The ribonuclease VapC from Hyphomicrobiales presented a chemically mixed site: nonpolar side chains on neighboring helices, bordered by acidic residues and a strand bearing an arginine. A binder had to cover greasy surface while accommodating charges of both signs.

Target sequence: MSIVIDASITIAALSPDERTDDTERYLDIIATDDAAVPAIWALEIMHVFRRKIARGVIATDMAAEALAVAQMLNVRVSSVSAAVAFAEVGRLSRSHGLTPYDASYLDCALRLERPLATLDQRMRAAAAAEGITILPD

Starting 84-residue minibinder: MTREELRELLAELEEEIDIYNKPLRKLRILMLKKFRAMMRGEPEVDEEDEDKRTFDELFEDFMRINKEQDKYVRRRNEVEVALQ

A model of the two together, with the target as the first chain:
Amino acid sequence: MSIVIDASITIAALSPDERTDDTERYLDIIATDDAAVPAIWALEIMHVFRRKIARGVIATDMAAEALAVAQMLNVRVSSVSAAVAFAEVGRLSRSHGLTPYDASYLDCALRLERPLATLDQRMRAAAAAEGITILPD
Amino acid sequence: MTREELRELLAELEEEIDIYNKPLRKLRILMLKKFRAMMRGEPEVDEEDEDKRTFDELFEDFMRINKEQDKYVRRRNEVEVALQ
Repeated sequence: MSIVIDASITIAALSPDERTDDTERYLDIIATDDAAVPAIWALEIMHVFRRKIARGVIATDMAAEALAVAQMLNVRVSSVSAAVAFAEVGRLSRSHGLTPYDASYLDCALRLERPLATLDQRMRAAAAAEGITILPD
Repeated sequence: MTREELRELLAELEEEIDIYNKPLRKLRILMLKKFRAMMRGEPEVDEEDEDKRTFDELFEDFMRINKEQDKYVRRRNEVEVALQ
């Protein structure tokens, strides 16, 4: 399935300290053969796991394995020029009260005409308003 | 380059990238199986598995192949931005 994935569902899928009954399902979603992300996705993932290690909530070897999984996911980075970012990402950010980082995922989903996989409720509401299909259901 | 030339280059880059997709997909499947086992506290190598490599061994192989693909992926990203 061709989808856009965000940091929230990726972290939920890969974090042993955040494991729930749903973790396997989230991993199934992000382990698709054709995922796309904005460039900031990898930076967000790295930042979160570095903080988890620093705070002692995850063992260093488990964090390394989680980051290896994130690195090997079949993700295509989809970038926009600065001009397009100020115009289209900026519009989505203002229209939905999202950070530009969160709005970049909506932009990616709209531009590629793909569903958005996210657990973030503000992004899910914005995606619905823009007619973007949301995962998980 | 013209937009038409950029689109032709993009198609050529997608063909080069695709050469690596099958071996990378196989490694992803194996690594995910082992990661799921590790998350559940199970042994990462099952005696019933045909492939006995560890997660780390599979990741090393993945990174080697991914590095070869990455040179085309970087060019594709540049072409995609130029087409905007």

All structures and binding outcomes here were predicted by a model, not measured.

In the starting design, helix 1 laid Met31, Leu32 and Phe35 on the nonpolar patch, with arginines reaching the acidic border. Helix 2 added phenylalanines and ran on to the target strand. Each candidate was built from the best design so far, the incumbent, and compared with it.

Changing Arg36 to Ala and Arg40 to Gly was predicted to weaken binding greatly. These helix 1 arginines had formed salt bridges, both with target Glu24 and Arg36 also with Asp28. No reliable pose remained, plausibly because the charge pairing was gone and glycine favors helices poorly.

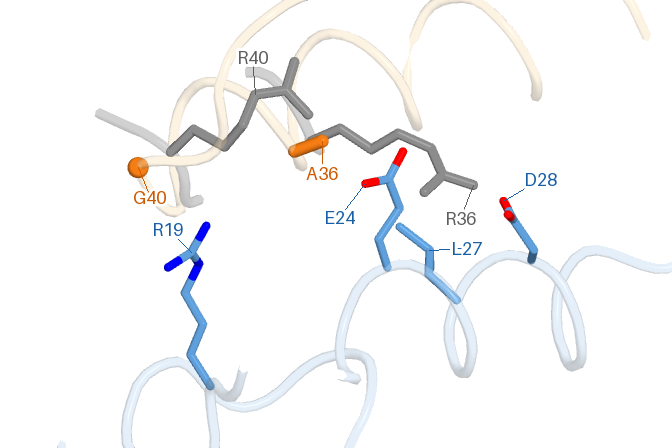
Arg36 to Ala and Arg40 to Gly near target Glu24 and Asp28, with old side chains gray, new ones orange and target residues blue. Each close-up shows one of several predicted models, with close polar atoms joined by dashes; only those that persist from model to model count as bonds in the text.

Arg28 to Tyr with Met39 to Trp, both in helix 1, ranked far worse. Arg28 had hydrogen-bonded to the backbone of target Met72, while Met39 lay against target Pro16. Bulky rings may have fitted poorly, but the complex was too uncertain to tell.

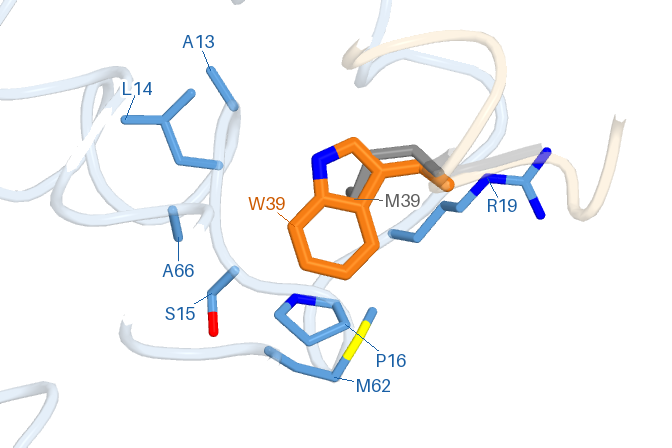
Met39 to Trp beside target Pro16 and Arg19.

A candidate pairing Arg28 to Tyr with Met63 to Asp scored far below the incumbent. Met63, in helix 2, had rested on target Gln71, a contact that a short, charged aspartate would probably make poorly. The binder could not be placed with confidence.

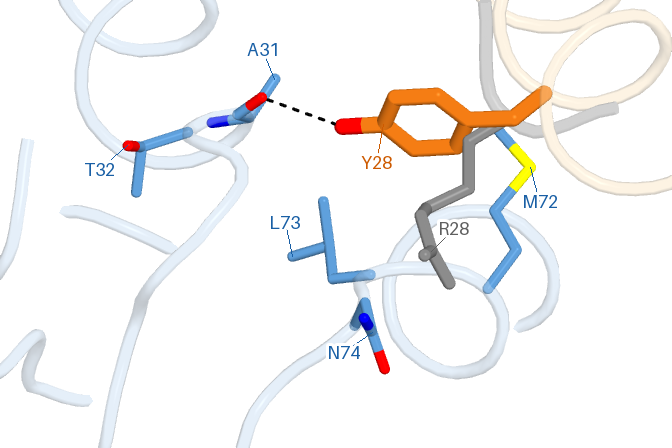
Arg28 to Tyr near target Met72, Leu73 and Asn74.

Arg28 to Tyr alongside Arg40 to Tyr was computed to be strongly unfavorable. It removed the charge that Arg40 offered target Glu24 and left no dependable pose. Every candidate with Tyr28 fared badly, suggesting that the arginine's hold on the target backbone mattered, although that change was never made alone.

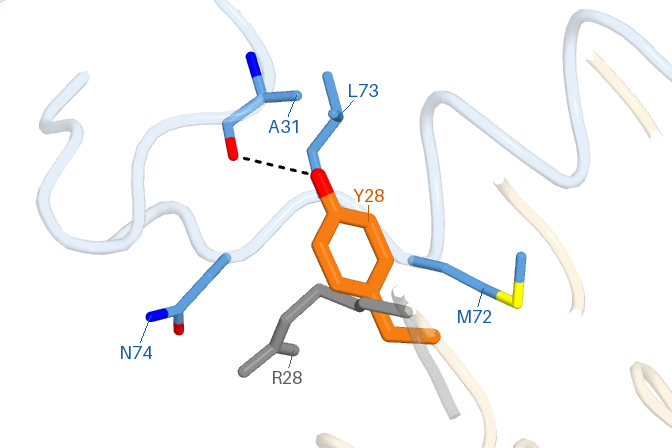
Arg28 to Tyr with target Ala31, Met72 and Asn74.

Phe35 to Leu and Arg36 to Gln were predicted to diminish binding sharply. The Phe35 ring had nestled among target Leu14, Leu27, Ala66 and Val69. Leucine would fill less of that space and glutamine could not form salt bridges, but no trustworthy pose emerged to support either explanation.

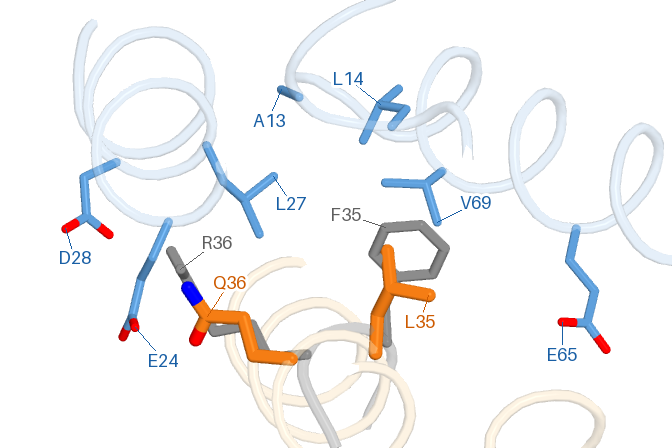
Phe35 to Leu and Arg36 to Gln near target Leu14, Glu24, Leu27 and Asp28.

With Phe35 to Glu and Glu80 to Met, the design ranked far worse. Its placement was unresolved. A carboxylate would presumably be costly to bury in the ring's nonpolar seat, and methionine could not keep the salt bridge from Glu80, in helix 2, to target Arg76.

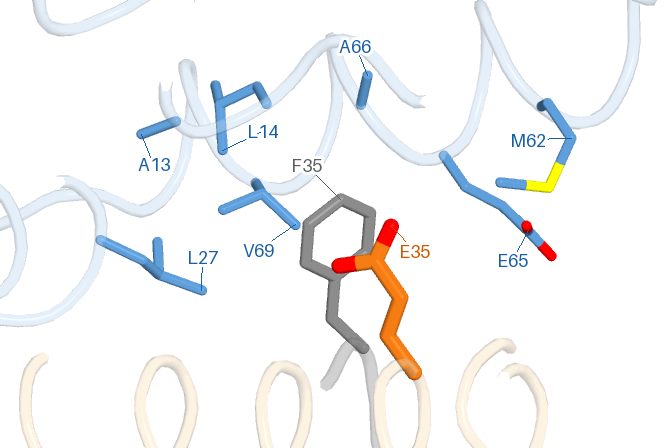
Phe35 to Glu, overlaid on the earlier design's pose, among target Leu14, Leu27 and Val69.

Arg36 to Trp with Val81 to Asn scored below the incumbent. Tryptophan still leaned on target Leu27 but gave up the bridges to Glu24 and Asp28, suggesting that packing could not replace charge. Near the end of helix 2, Asn81 lost valine's contacts with target Ser79 and Ser81, which may also have contributed.

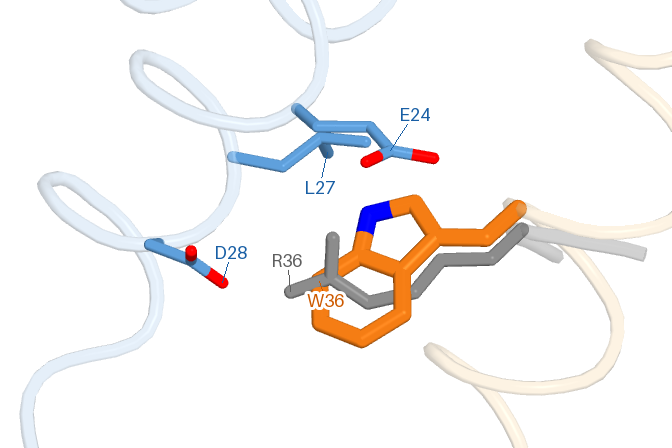
Arg36 to Trp facing target Glu24, Leu27 and Asp28.

Met38 to Ile in helix 1 and Val73 to Thr in helix 2 were computed to be unfavorable. Isoleucine met target Glu65 as methionine had, and position 73 made no lasting target contact either way. Binder Leu32 slipped off target Met72, but the contacts gave no clear explanation.

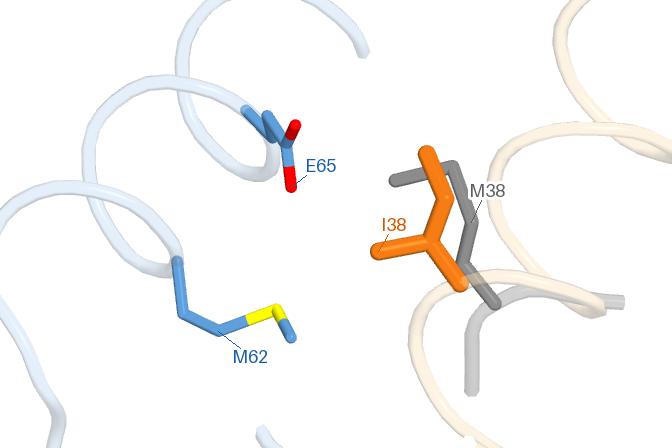
Met38 to Ile beside target Met62 and Glu65.

Asp18 to Ala and Leu32 to Tyr, both in helix 1, were predicted to strengthen binding. Position 18 stayed clear of the target. Whereas Leu32 had touched target Leu27 and Met72, the longer tyrosine reached Ala31 and Leu73, perhaps covering the patch better. Binder Phe59 also gained target Met72, and binder Asp56 no longer sat near the like-charged target Glu65. Both changes were carried forward.

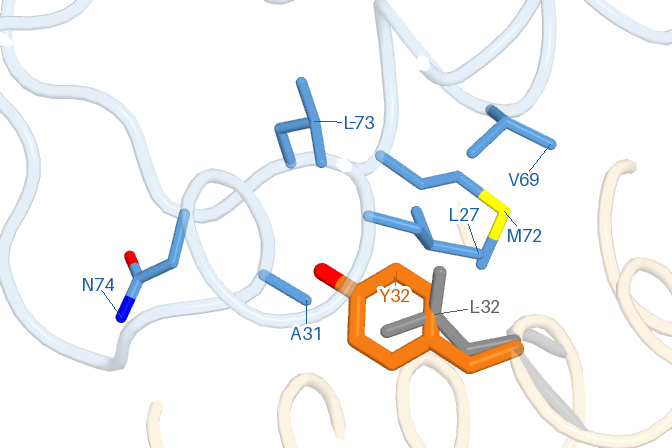
Leu32 to Tyr among target Leu27, Ala31, Met72 and Leu73.

Tyr32 to Leu together with Ala37 to Lys ranked far worse than the new incumbent. Leucine returned to target Leu27 and Met72, abandoning Ala31 and Leu73, while position 37 of helix 1 had no steady partner before or after. This supported a role for tyrosine in the earlier gain, though the lysine might have carried its own cost.

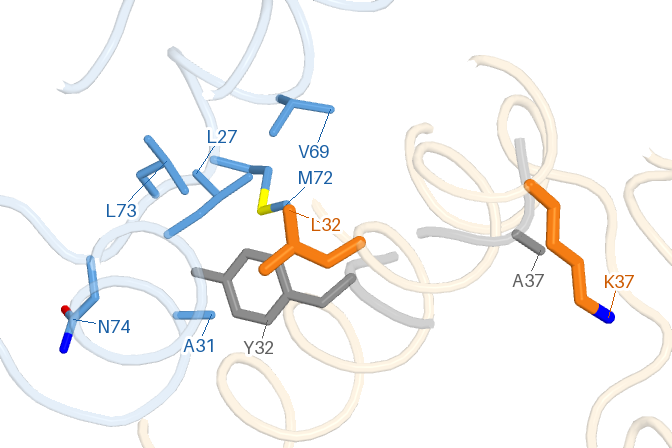
Tyr32 to Leu and Ala37 to Lys, with target Leu27, Ala31, Met72 and Leu73.

Changing Met38 to Lys and binder Arg76 to Asp was predicted to weaken binding. Lys38 formed a salt bridge with target Glu65, and Asp76, in helix 2, turned a like-charge approach to target Arg76 into a salt bridge. However, binder Glu14 and Glu80 lost their bridges to that arginine, so the new pairing may merely have displaced existing ones.

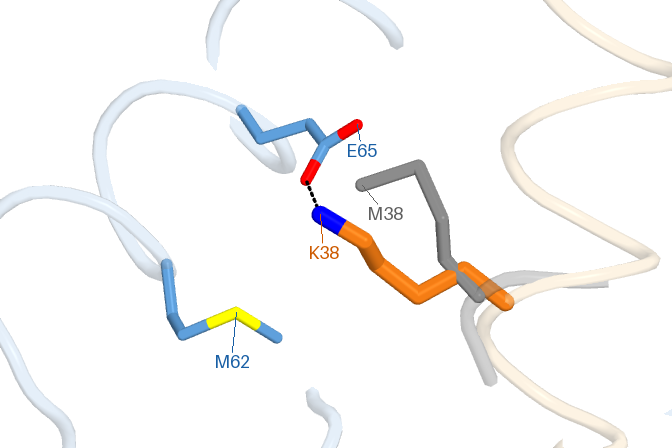
Met38 to Lys near target Met62 and Glu65.

In helix 2, Phe62 to Leu with Met63 to Tyr scored below the incumbent. Leucine kept the contact with target Met72, and tyrosine only grazed target Gln71, as methionine had. The cost may have arisen elsewhere, since binder Arg28 stopped packing against target Met72 and binder Phe55 left target Glu65.

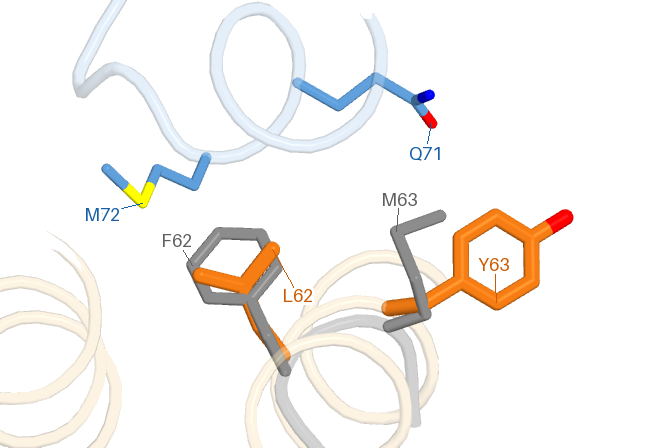
Phe62 to Leu and Met63 to Tyr by target Gln71 and Met72.

Met31 to Phe and Arg40 to Asp were computed to be highly unfavorable. The ring added target Ala68 to methionine's contacts with Val69 and Met72, and position 40 switched its salt bridge from target Glu24 to Arg19. Meanwhile, binder Tyr32 lost target Leu73, and binder Phe35 and Arg36 lost target Leu27, suggesting that the new contacts came at the price of shifting helix 1.

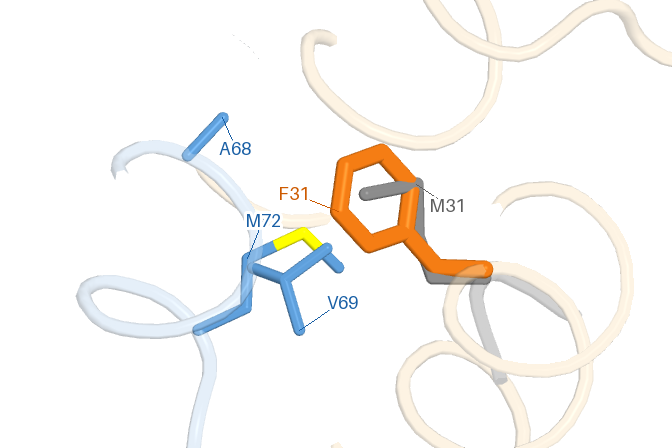
Met31 to Phe against target Ala68, Val69 and Met72.

Lys26 to Pro with Asn77 to Glu was predicted to boost binding. In helix 2, Glu77 settled against target Val77, which the shorter asparagine had only brushed. That reach may have helped, although binder Phe35 lost target Leu27. Position 26 in helix 1 had no stable target contact, and proline usually strains a helix, so its role was unexplained. Both changes entered the incumbent.

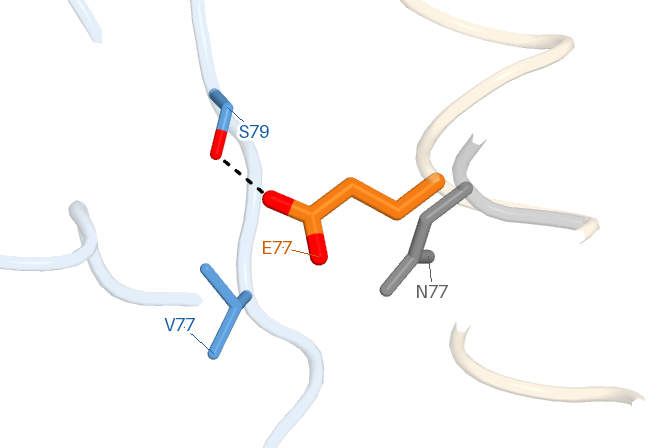
Asn77 to Glu beside target Val77 and Ser79.

Arg64 to Lys and Glu80 to Asp, both in helix 2, ranked about level with the incumbent. Position 64 remained off the interface, and Asp80 kept the bridge to target Arg76, suggesting that charge mattered more than length there. Neither change was kept.

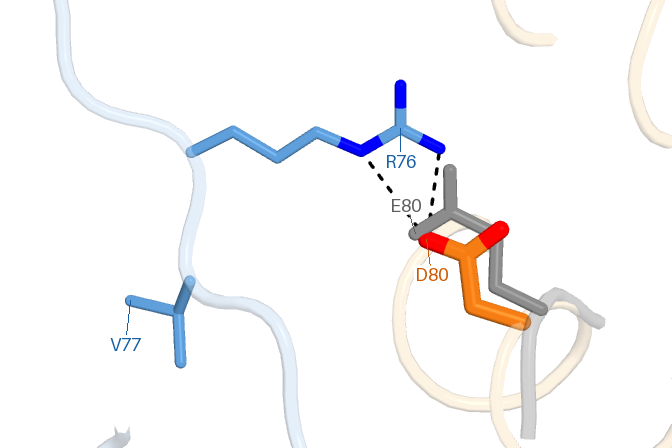
Glu80 to Asp near target Arg76 and Val77.

A candidate with Met31 to Asn and Met39 to Gln ranked worse. Asn31 retained target Met72 but lost Val69. Gln39 hydrogen-bonded to target Arg19 and the Leu14 backbone, yet no longer covered Pro16, and binder Arg25 lost its bridge to target Asp33. The new polar contacts apparently did not repay these losses.

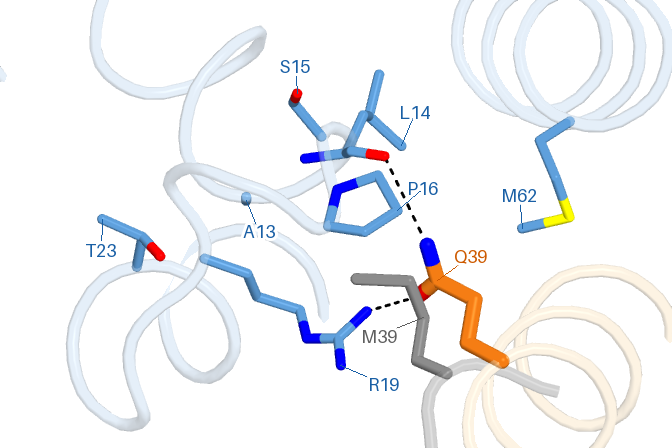
Met39 to Gln among target Leu14, Pro16 and Arg19.

The best design overall carried Asp18 to Ala, Lys26 to Pro, Leu32 to Tyr and Asn77 to Glu. It ranked better than the start, and its interface was predicted with confidence.

Final sequence: MTREELRELLAELEEEIAIYNKPLRPLRILMYKKFRAMMRGEPEVDEEDEDKRTFDELFEDFMRINKEQDKYVRRREEVEVALQ

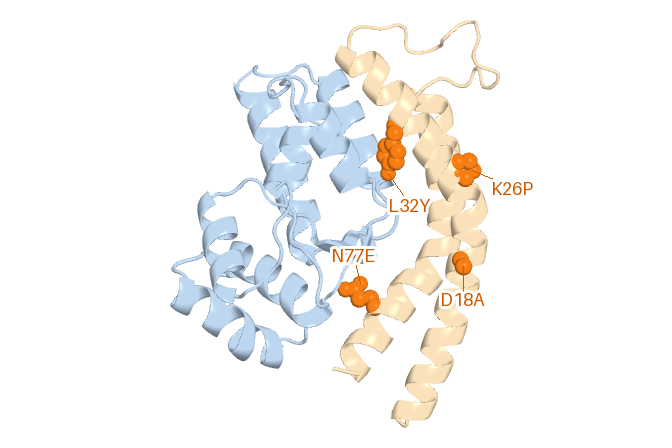
The whole final complex, with the target pale blue, the binder pale orange and side chains that differ from the start as orange spheres.

The predictions favored a nonpolar center on the binder: Met31, Tyr32 and Phe35 over target Leu14, Ala31, Val69, Met72 and Leu73, supported by Phe55, Phe59 and Phe62, with Met39 on target Pro16. Around it, they favored binder arginines at 36 and 40 facing target Glu24 and Asp28, and at 28 for the target Met72 backbone. Along the strand, the preferred binder offered Glu14 and either acid at 80 to target Arg76, and a side chain at 77 long enough to reach target Val77.

Because changes came in pairs, these assignments remained inferences. The predictions argued against replacing those arginines, making the center smaller or more polar, and adding salt bridges or hydrogen bonds at the expense of established contacts.